# Reading a nanobody interface with a PrcB family protein

The target is a protease complex subunit of the PrcB family from Thermoactinomycetaceae, possibly a single domain of it: MSSQRQRSFEPKFRIISLKEQKKLPLSVTEWVHERKTVRGVSEYRRNKYSYLMISLGSRPNPGYRLELVKVETGRKETAVFVEEKFPLPGRMYPQVVVYPYLLAEVRGPVQVCLIRPDQSVVPFS

The starting binder is a 114-residue nanobody (VHH): QVQLVESGGGLVQAGGSLRLSCAASGSISSIEARGWYRQAPGKQRELVAAILKFGMIVYADSVKGRFTLSRDNAKNTVYLQMNSLKPEDTAVYYCNVVIKEIYWGQGTQVTVSS

In silico complex, binder last:
């Protein structure tokens, strides 16, 4: 039995919210918890798509954040632009280690780029 | 070491066109990105256009459809064709090359008069 769903418009890159993440299979959530501690880009492959995680690794307080700036989809690949936000000078933060990350569902090759404070665009690493 | 030579800036009336060139020379082993940035007086430098490692070209929203980035690998040069120029495009335009380090050109002034 097949579904007549309009899936031809599935995006090549879709952020998975924290609410949706709670519904993911245990194997995926365990992978997220393990990999979010290491700075970089990680991929968990499935049949038709992958989970992609972009992680800052361990940061000393919640003032460190990772933000999605934009996504550009081309014919053969997707470019994803992220920015690290830093603690505001003079502001107090709880002394709690955090692991800022973004999780996405992706289809096809993805290049993750970091926008630096000077606005230059470099590969995320 | 990488050296960048920019050219093609100048004064042009609104609606006009300019073509910027950025020739790279020196020790180039693996380019991660290269492109054009601009900085207007009192503003932060912003991306205009870049070509990424695997060939994808990205543009700032404000220039899409008007500017075209291209490259000539034989000359190790990228070009920025700027059409339908507006006064708000007035800025110093810088090219860069990203390998492990970021190399910048010295900048070329583009002034668009109304």
């Amino acid at each position: 039995m097949s579904s007549q769903r309009q899936r031809s418009f599935e995006p090549k890159f879709r952020i998975i919210s924290l609410k949706e993440q709670k519904k993911l299979p245990l194997s995926v959530t365990e992978w997220v918890h393990e990999r979010k501690t290491v700075r970089g880009v990680s991929e968990y492959r499935r049949n038709k798509y992958s989970y992609l995680m972009i992680s800052l690794g361990s940061r000393p307080n919640p003032g460190y954040r990772l933000e999605l700036v934009k996504v550009e989809t081309g014919r053969k690949e997707t470019a994803v632009f992220v920015e690290e936000k830093f603690p505001l000078p003079g502001r107090m933060y709880p002394q709690v280690v955090v692991y800022p990350y973004l999780l996405a569902e992706v289809r096809g090759p993805v290049q993750v780029c970091l926008i630096r404070p000077d606005q230059s665009v470099v590969p995320f690493s | 070491q990488v050296q960048l030579v920019e050219s093609g800036g100048g004064l042009v009336q609104a609606g006009g066109s300019l073509r910027l060139s950025c020739a790279a020379s020196g020790s180039i082993s693996s380019i991660e990105a290269r492109g054009w940035y601009r900085q207007a007086p009192g503003k932060q430098r912003e991306l205009v256009a870049a070509i990424l490692k695997f060939g994808m070209i990205v543009y700032a929203d404000s220039v899409k459809g008007r500017f075209t980035l291209s490259r000539d690998n034989a000359k190790n040069t990228v070009y920025l064709q700027m059409n339908s120029l507006k006064p708000e495009d007035t800025a110093v335009y810088y090219c860069n090359v990203v390998i492990k380090e970021i190399y910048w050109g010295q900048g070329t002034q583009v002034t668009v008069s109304s």

The site consists mostly of strands. On one side lie target K70, E72, A79 and F81, with E77 in a loop. On the other lie target Q111, C113, R116 and the stretch from S120 to P123. The nanobody's CDR2 reaches from the first group to target Q111 and C113, while CDR1, CDR3 and part of the framework meet the S120–P123 stretch. Numbering is sequential along each chain and follows no antibody scheme.

All structures and binding effects here are computed, not measured. Each mutant is built on the baseline, the best design so far, and every mutation is in the binder.

## The CDR loops across the site

A33I + L52F is predicted to stabilize the complex. Binder A33 only grazes target V121, whereas isoleucine rests against V121, V122 and P123, a nonpolar surface suited to a larger aliphatic side chain. Binder F52 keeps leucine's partners, target Q111 and C113, and binder M56 picks up target T78. The contacts point toward position 33, but this pair cannot separate the two effects. Both mutations enter the baseline.

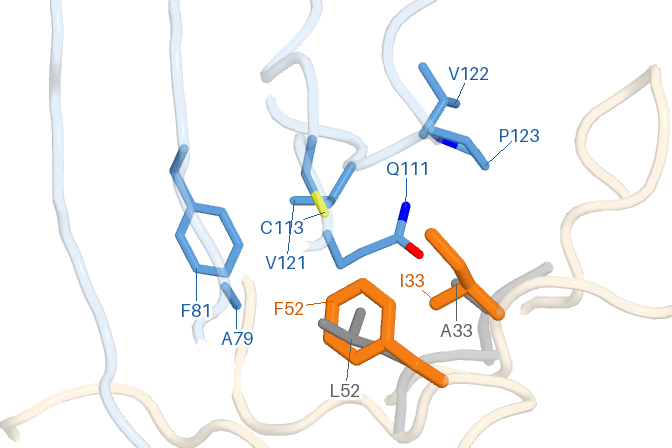
A33I and L52F near target Q111, C113 and V121–P123, with old side chains in gray, new ones in orange and target residues in blue. These views use one predicted model apiece and draw its polar contacts as dashes; the text follows the consensus of the predictions, so the two can differ.

Carrying F54K + I102V, the modelled complex appears more stable than the baseline. Binder F54 skims target E77 and Q111, and lysine retains a faint contact with E77. Binder I102 leans on target R116 and V122, which the shorter valine hardly reaches. No new contact explains the gain, although trading a little-used aromatic ring for a positive charge near a glutamate may help. Both mutations are kept.

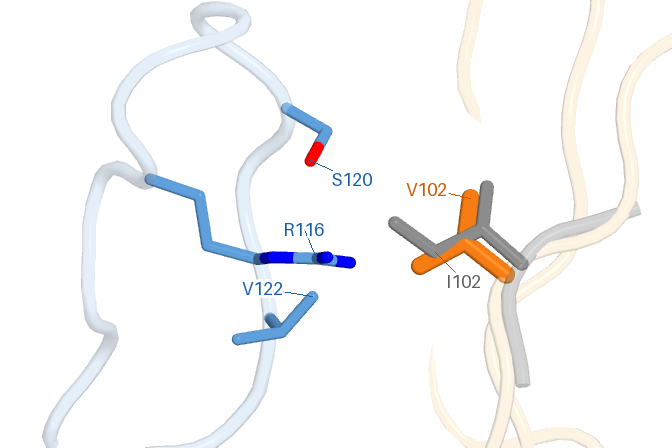
I102V beside target R116, S120 and V122.

E32Y + Y59E is predicted to be strongly unfavorable for binding. Binder E32 rests on target P123, while tyrosine finds no lasting partner. Position 59 remains at the fringe of target K70 and E72, but binder D61 loses its salt bridge to K70. Another carboxylate may upset this charged cluster, though either mutation could be responsible. The pair is dropped.

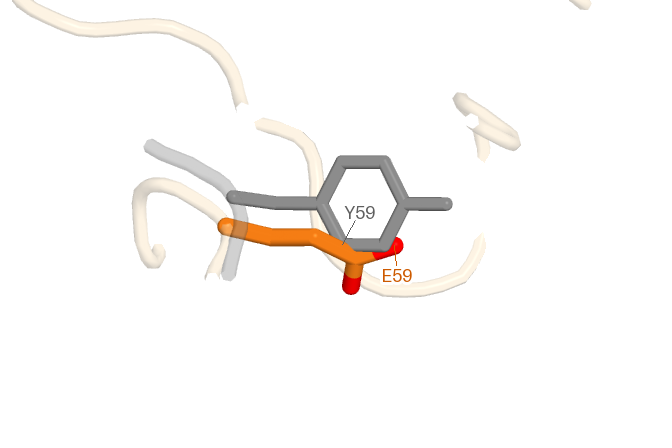
Y59E, with no target residue near enough to be drawn.

V98N greatly destabilizes the computed complex. Binder V98 in CDR3 sits against target V122, and asparagine touches both V122 and P123. Wider contact need not be better contact: an amide pressed against nonpolar side chains probably gives up water without gaining hydrogen bonds in return. Valine stays.

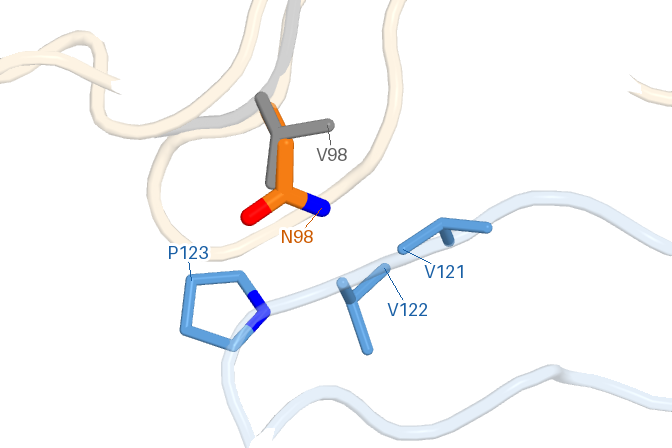
V98N beside target V121, V122 and P123.

## Around target Q111 and C113

With F52L, the predicted complex appears more stable than the baseline. Phenylalanine and the restored leucine both lie against target Q111 and C113, and binder M56 now lets go of target T78. The contacts do not explain the gain, but leucine may simply fit the space better. This reversion suggests that A33I drove the earlier improvement, although the background has since changed. L52 joins the baseline.

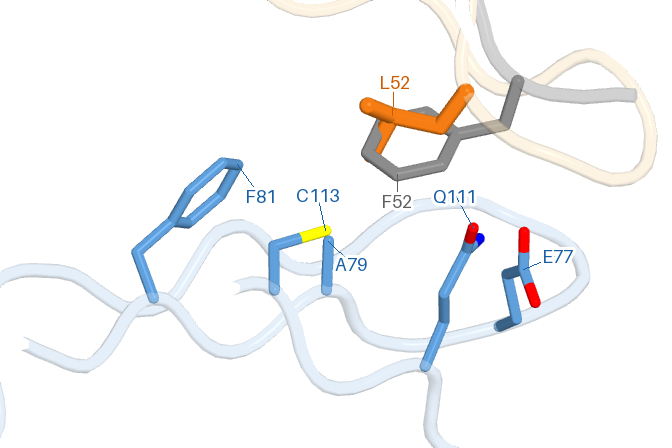
F52L among target E77, A79, F81, Q111 and C113.

L52Q + Y59T is computed to be highly unfavorable for binding. In the baseline, binder L52 covers target Q111 and C113, and binder Y59 makes a backbone hydrogen bond to target K70. The mutant cannot be placed reliably on the target, so it offers no contacts to interpret. Losing a hydrophobic anchor at 52 is a plausible cause, but Y59T may contribute. Neither is retained.

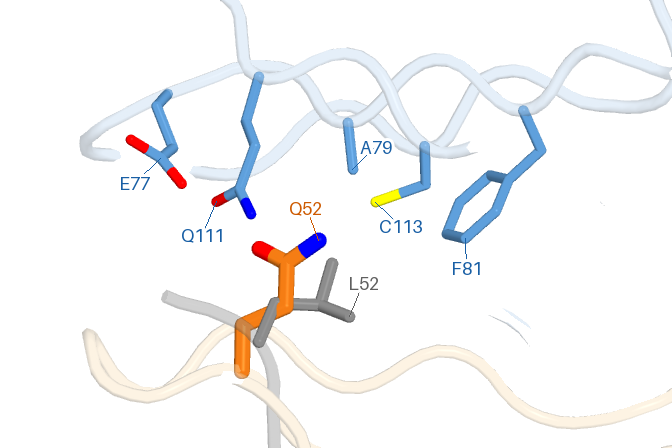
L52Q with target A79, F81, Q111 and C113.

The predicted outcome of I33G + Y59T is a much less stable complex. Glycine abandons isoleucine's contacts with target V121–P123, while threonine loses the backbone hydrogen bond to target K70 and merely brushes E72. The nanobody shifts: its E32, L52 and M56 lose target P123, C113 and E72 respectively, and new contacts form around target V121 and V122. I33 may help hold the binder in register, though its role is not isolated here. The baseline stands.

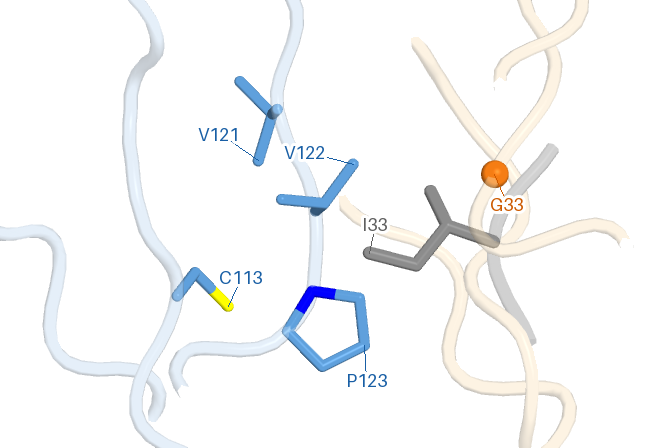
I33G near target C113, V121, V122 and P123.

Carrying M56Y, the modelled complex appears far less stable than the baseline. Binder M56 lies across target E72, E77 and A79. Tyrosine keeps these partners and adds target G74, so lost contacts are not the explanation. A rigid ring may fit poorly where flexible methionine can follow the surface. Methionine remains.

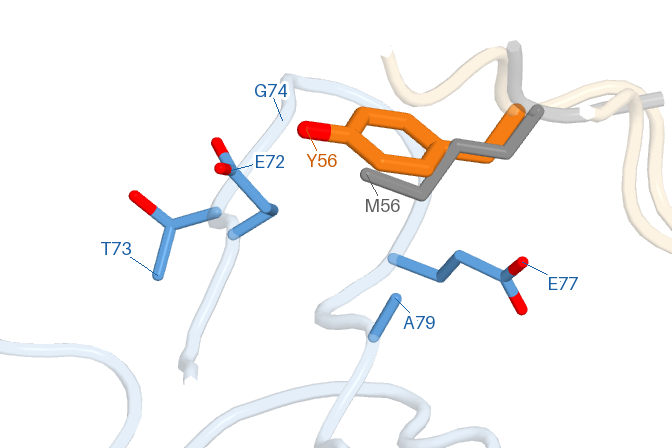
M56Y against target E72, G74, E77 and A79.

L52N is expected to be very unfavorable for binding. Leucine's packing against target Q111 and C113 gives way to a model with no trustworthy binding arrangement. This single mutation shows that position 52 matters in its own right. Asparagine is close to leucine in size and branching, so polarity is the likely problem, consistent with the mutant containing L52Q. Leucine is kept.

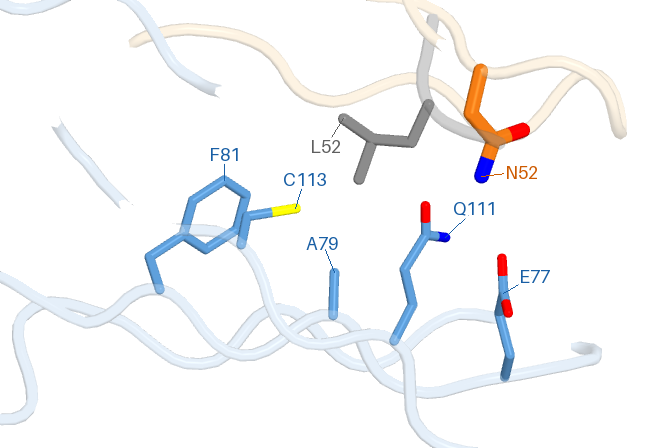
L52N overlaid on the earlier design's pose, near target A79, F81, Q111 and C113.

## The target's E77 loop and S120–P123 stretch

E32V + G55D stabilizes the predicted complex. Binder V32 keeps glutamate's contact with target P123 and offers the proline ring a more natural, nonpolar partner. Position 55 makes no steady contact before or after. Nearby, binder K54 forms a salt bridge with target E77, binder K53 meets target P123 and binder M56 regains target T78, while binder I33 releases target V121. CDR2 may be settling more snugly, but neither mutation can take sole credit. Both are carried forward.

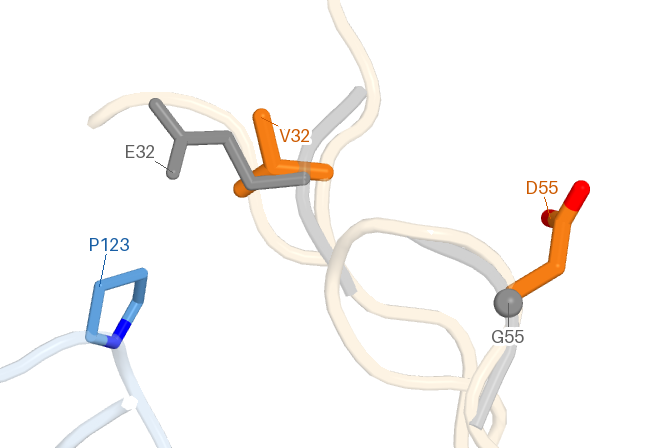
E32V and G55D, shown with target P123.

With K54G + M56L, the computed complex appears less stable than the baseline. Glycine removes the salt bridge to target E77. Leucine keeps target A79 but gives up methionine's contacts with E72, E77 and T78. Both changes plausibly loosen the hold on this loop, and the pair is discarded.

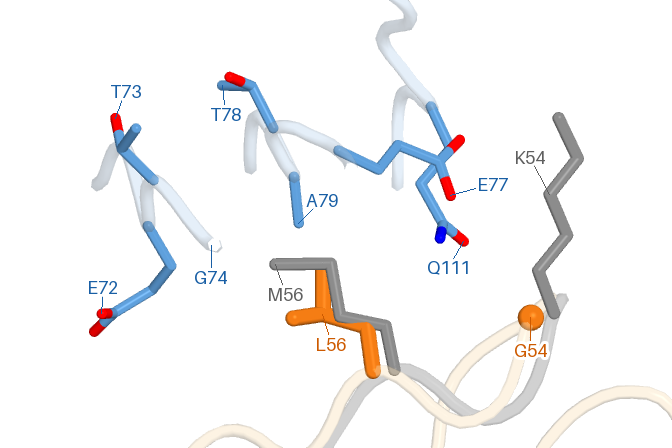
K54G and M56L near target E72, E77, T78 and A79.

M56L + V102N is predicted to be unfavorable for binding. Leucine again covers less than methionine, retaining target E77 and A79 but losing E72 and T78. Binder N102 hydrogen-bonds to target R116 and S120, which valine only skims, and binder K54 adds packing against target E77. These gains apparently do not compensate. M56L is the common suspect in this mutant and the previous one, though it is not tested alone. Neither mutation is adopted.

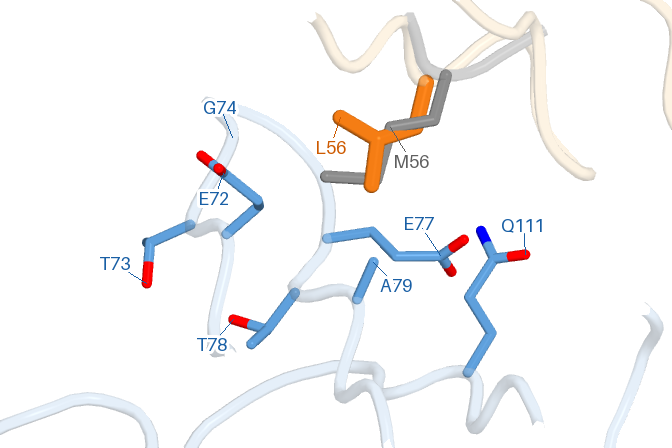
M56L beside target E72, E77, T78 and A79.

N96G + V102T leaves the predicted stability essentially unchanged. Glycine loses asparagine's slight contact with target S120, while threonine packs against that serine and hydrogen-bonds to it, improving on valine's loose approach. Binder L47 also reaches target V121. The effects may cancel, or each may be small. The baseline is retained.

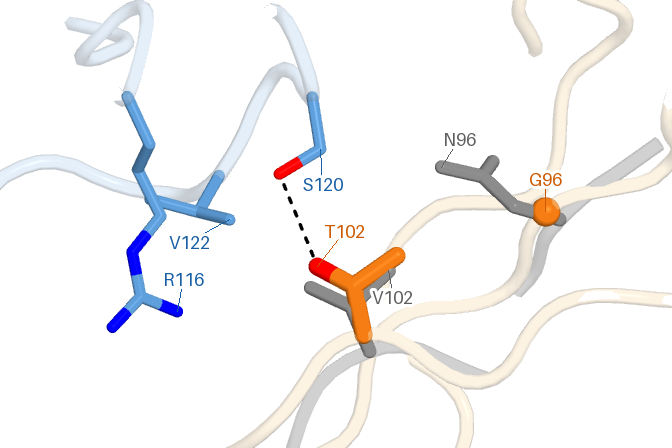
N96G and V102T near target R116, S120 and V122.

Carrying K54N, the modelled complex appears about as stable as the baseline. Lysine's salt bridge with target E77 becomes a hydrogen bond and packing against the same residue. A polar partner for that glutamate seems sufficient, even without a charge. Lysine stays in place.

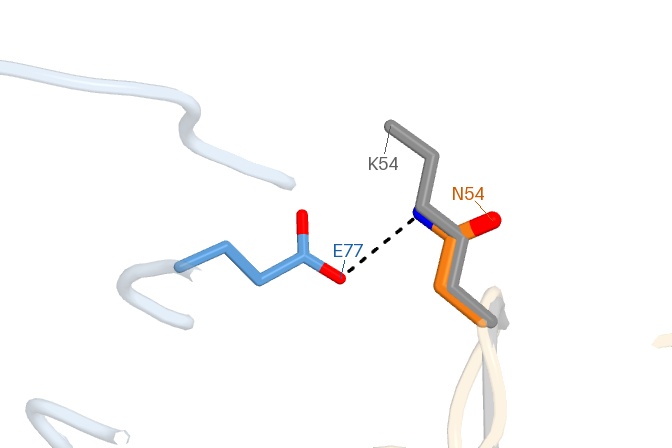
K54N beside target E77.

## Backbone contacts with target Q111 and K70

K53R + V102Q is computed to be unfavorable for binding. Arginine preserves the backbone hydrogen bond to target Q111 but loses lysine's contact with target P123. Glutamine engages more closely than valine, hydrogen-bonding to target S120 and resting on V122, and binder I33 recovers target V121. The contacts do not clearly account for the decline, and once more an added hydrogen bond at 102 brings no net gain. Both mutations are set aside.

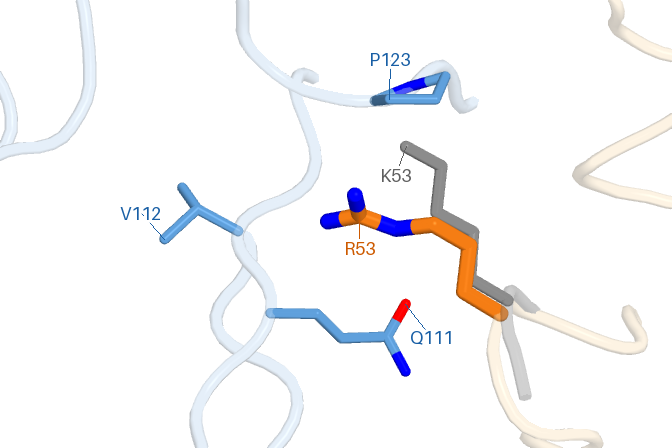
K53R near target Q111, V112 and P123.

The predicted outcome of K53R + Y59F is a complex of about the same stability. Here arginine keeps both the backbone hydrogen bond to target Q111 and the contact with P123. Phenylalanine preserves the backbone hydrogen bond to target K70, so the tyrosine hydroxyl seems dispensable. Tolerance of K53R here hints that V102Q caused the previous decline. The baseline does not change.

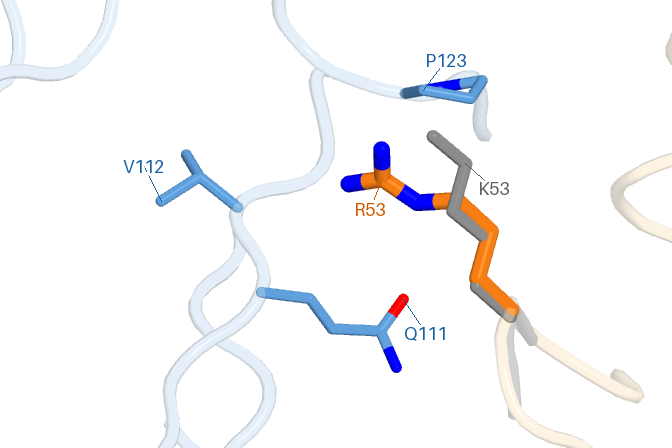
K53R alongside target Q111, V112 and P123.

## The interface as a whole

The best design carries E32V + A33I + F54K + G55D + I102V and is predicted to bind far better than the starting nanobody: QVQLVESGGGLVQAGGSLRLSCAASGSISSIVIRGWYRQAPGKQRELVAAILKKDMIVYADSVKGRFTLSRDNAKNTVYLQMNSLKPEDTAVYYCNVVIKEVYWGQGTQVTVSS

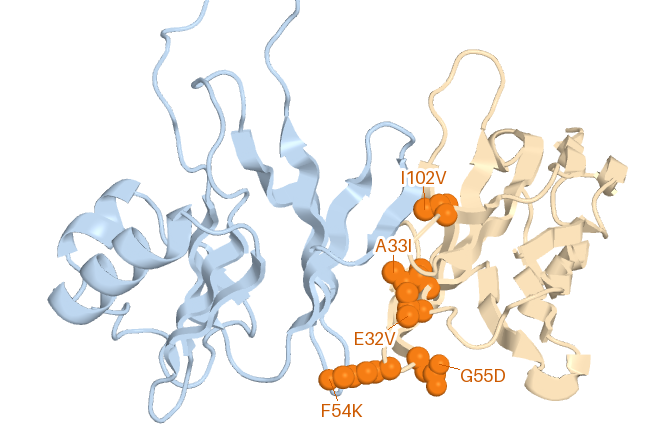
The final complex, with the target in pale blue, the binder in pale orange and side chains that differ from the start as orange spheres.

The predictions favor a well-fitted aliphatic core. Binder V32, I33 and V98 cover target V122 and P123, while binder L52 suits target Q111 and C113 better than an aromatic ring or an amide. At binder position 56, flexible methionine is favored across the target surface from E72 to A79.

Around this core, the favored design offers target E77 a polar partner at binder position 54, where lysine or asparagine serves. Binder positions 53 and 59 supply backbone hydrogen bonds and tolerate a conservative pair of substitutions. Binder D61 and K64 form salt bridges with target K70 and E72, and binder Y37, Q44, V58 and W104 add further contacts, although none of these is tested by mutation.

The predictions argue against asparagine at binder positions 52 and 98 and tyrosine at 56. Paired mutations also cast doubt on tyrosine at 32, glycine at 33 or 54, leucine at 56 and loss of the aromatic ring at 59. Extra hydrogen bonds from position 102 show no net benefit. On this target, predicted binding follows the match in shape and polarity more closely than the sheer extent of contact.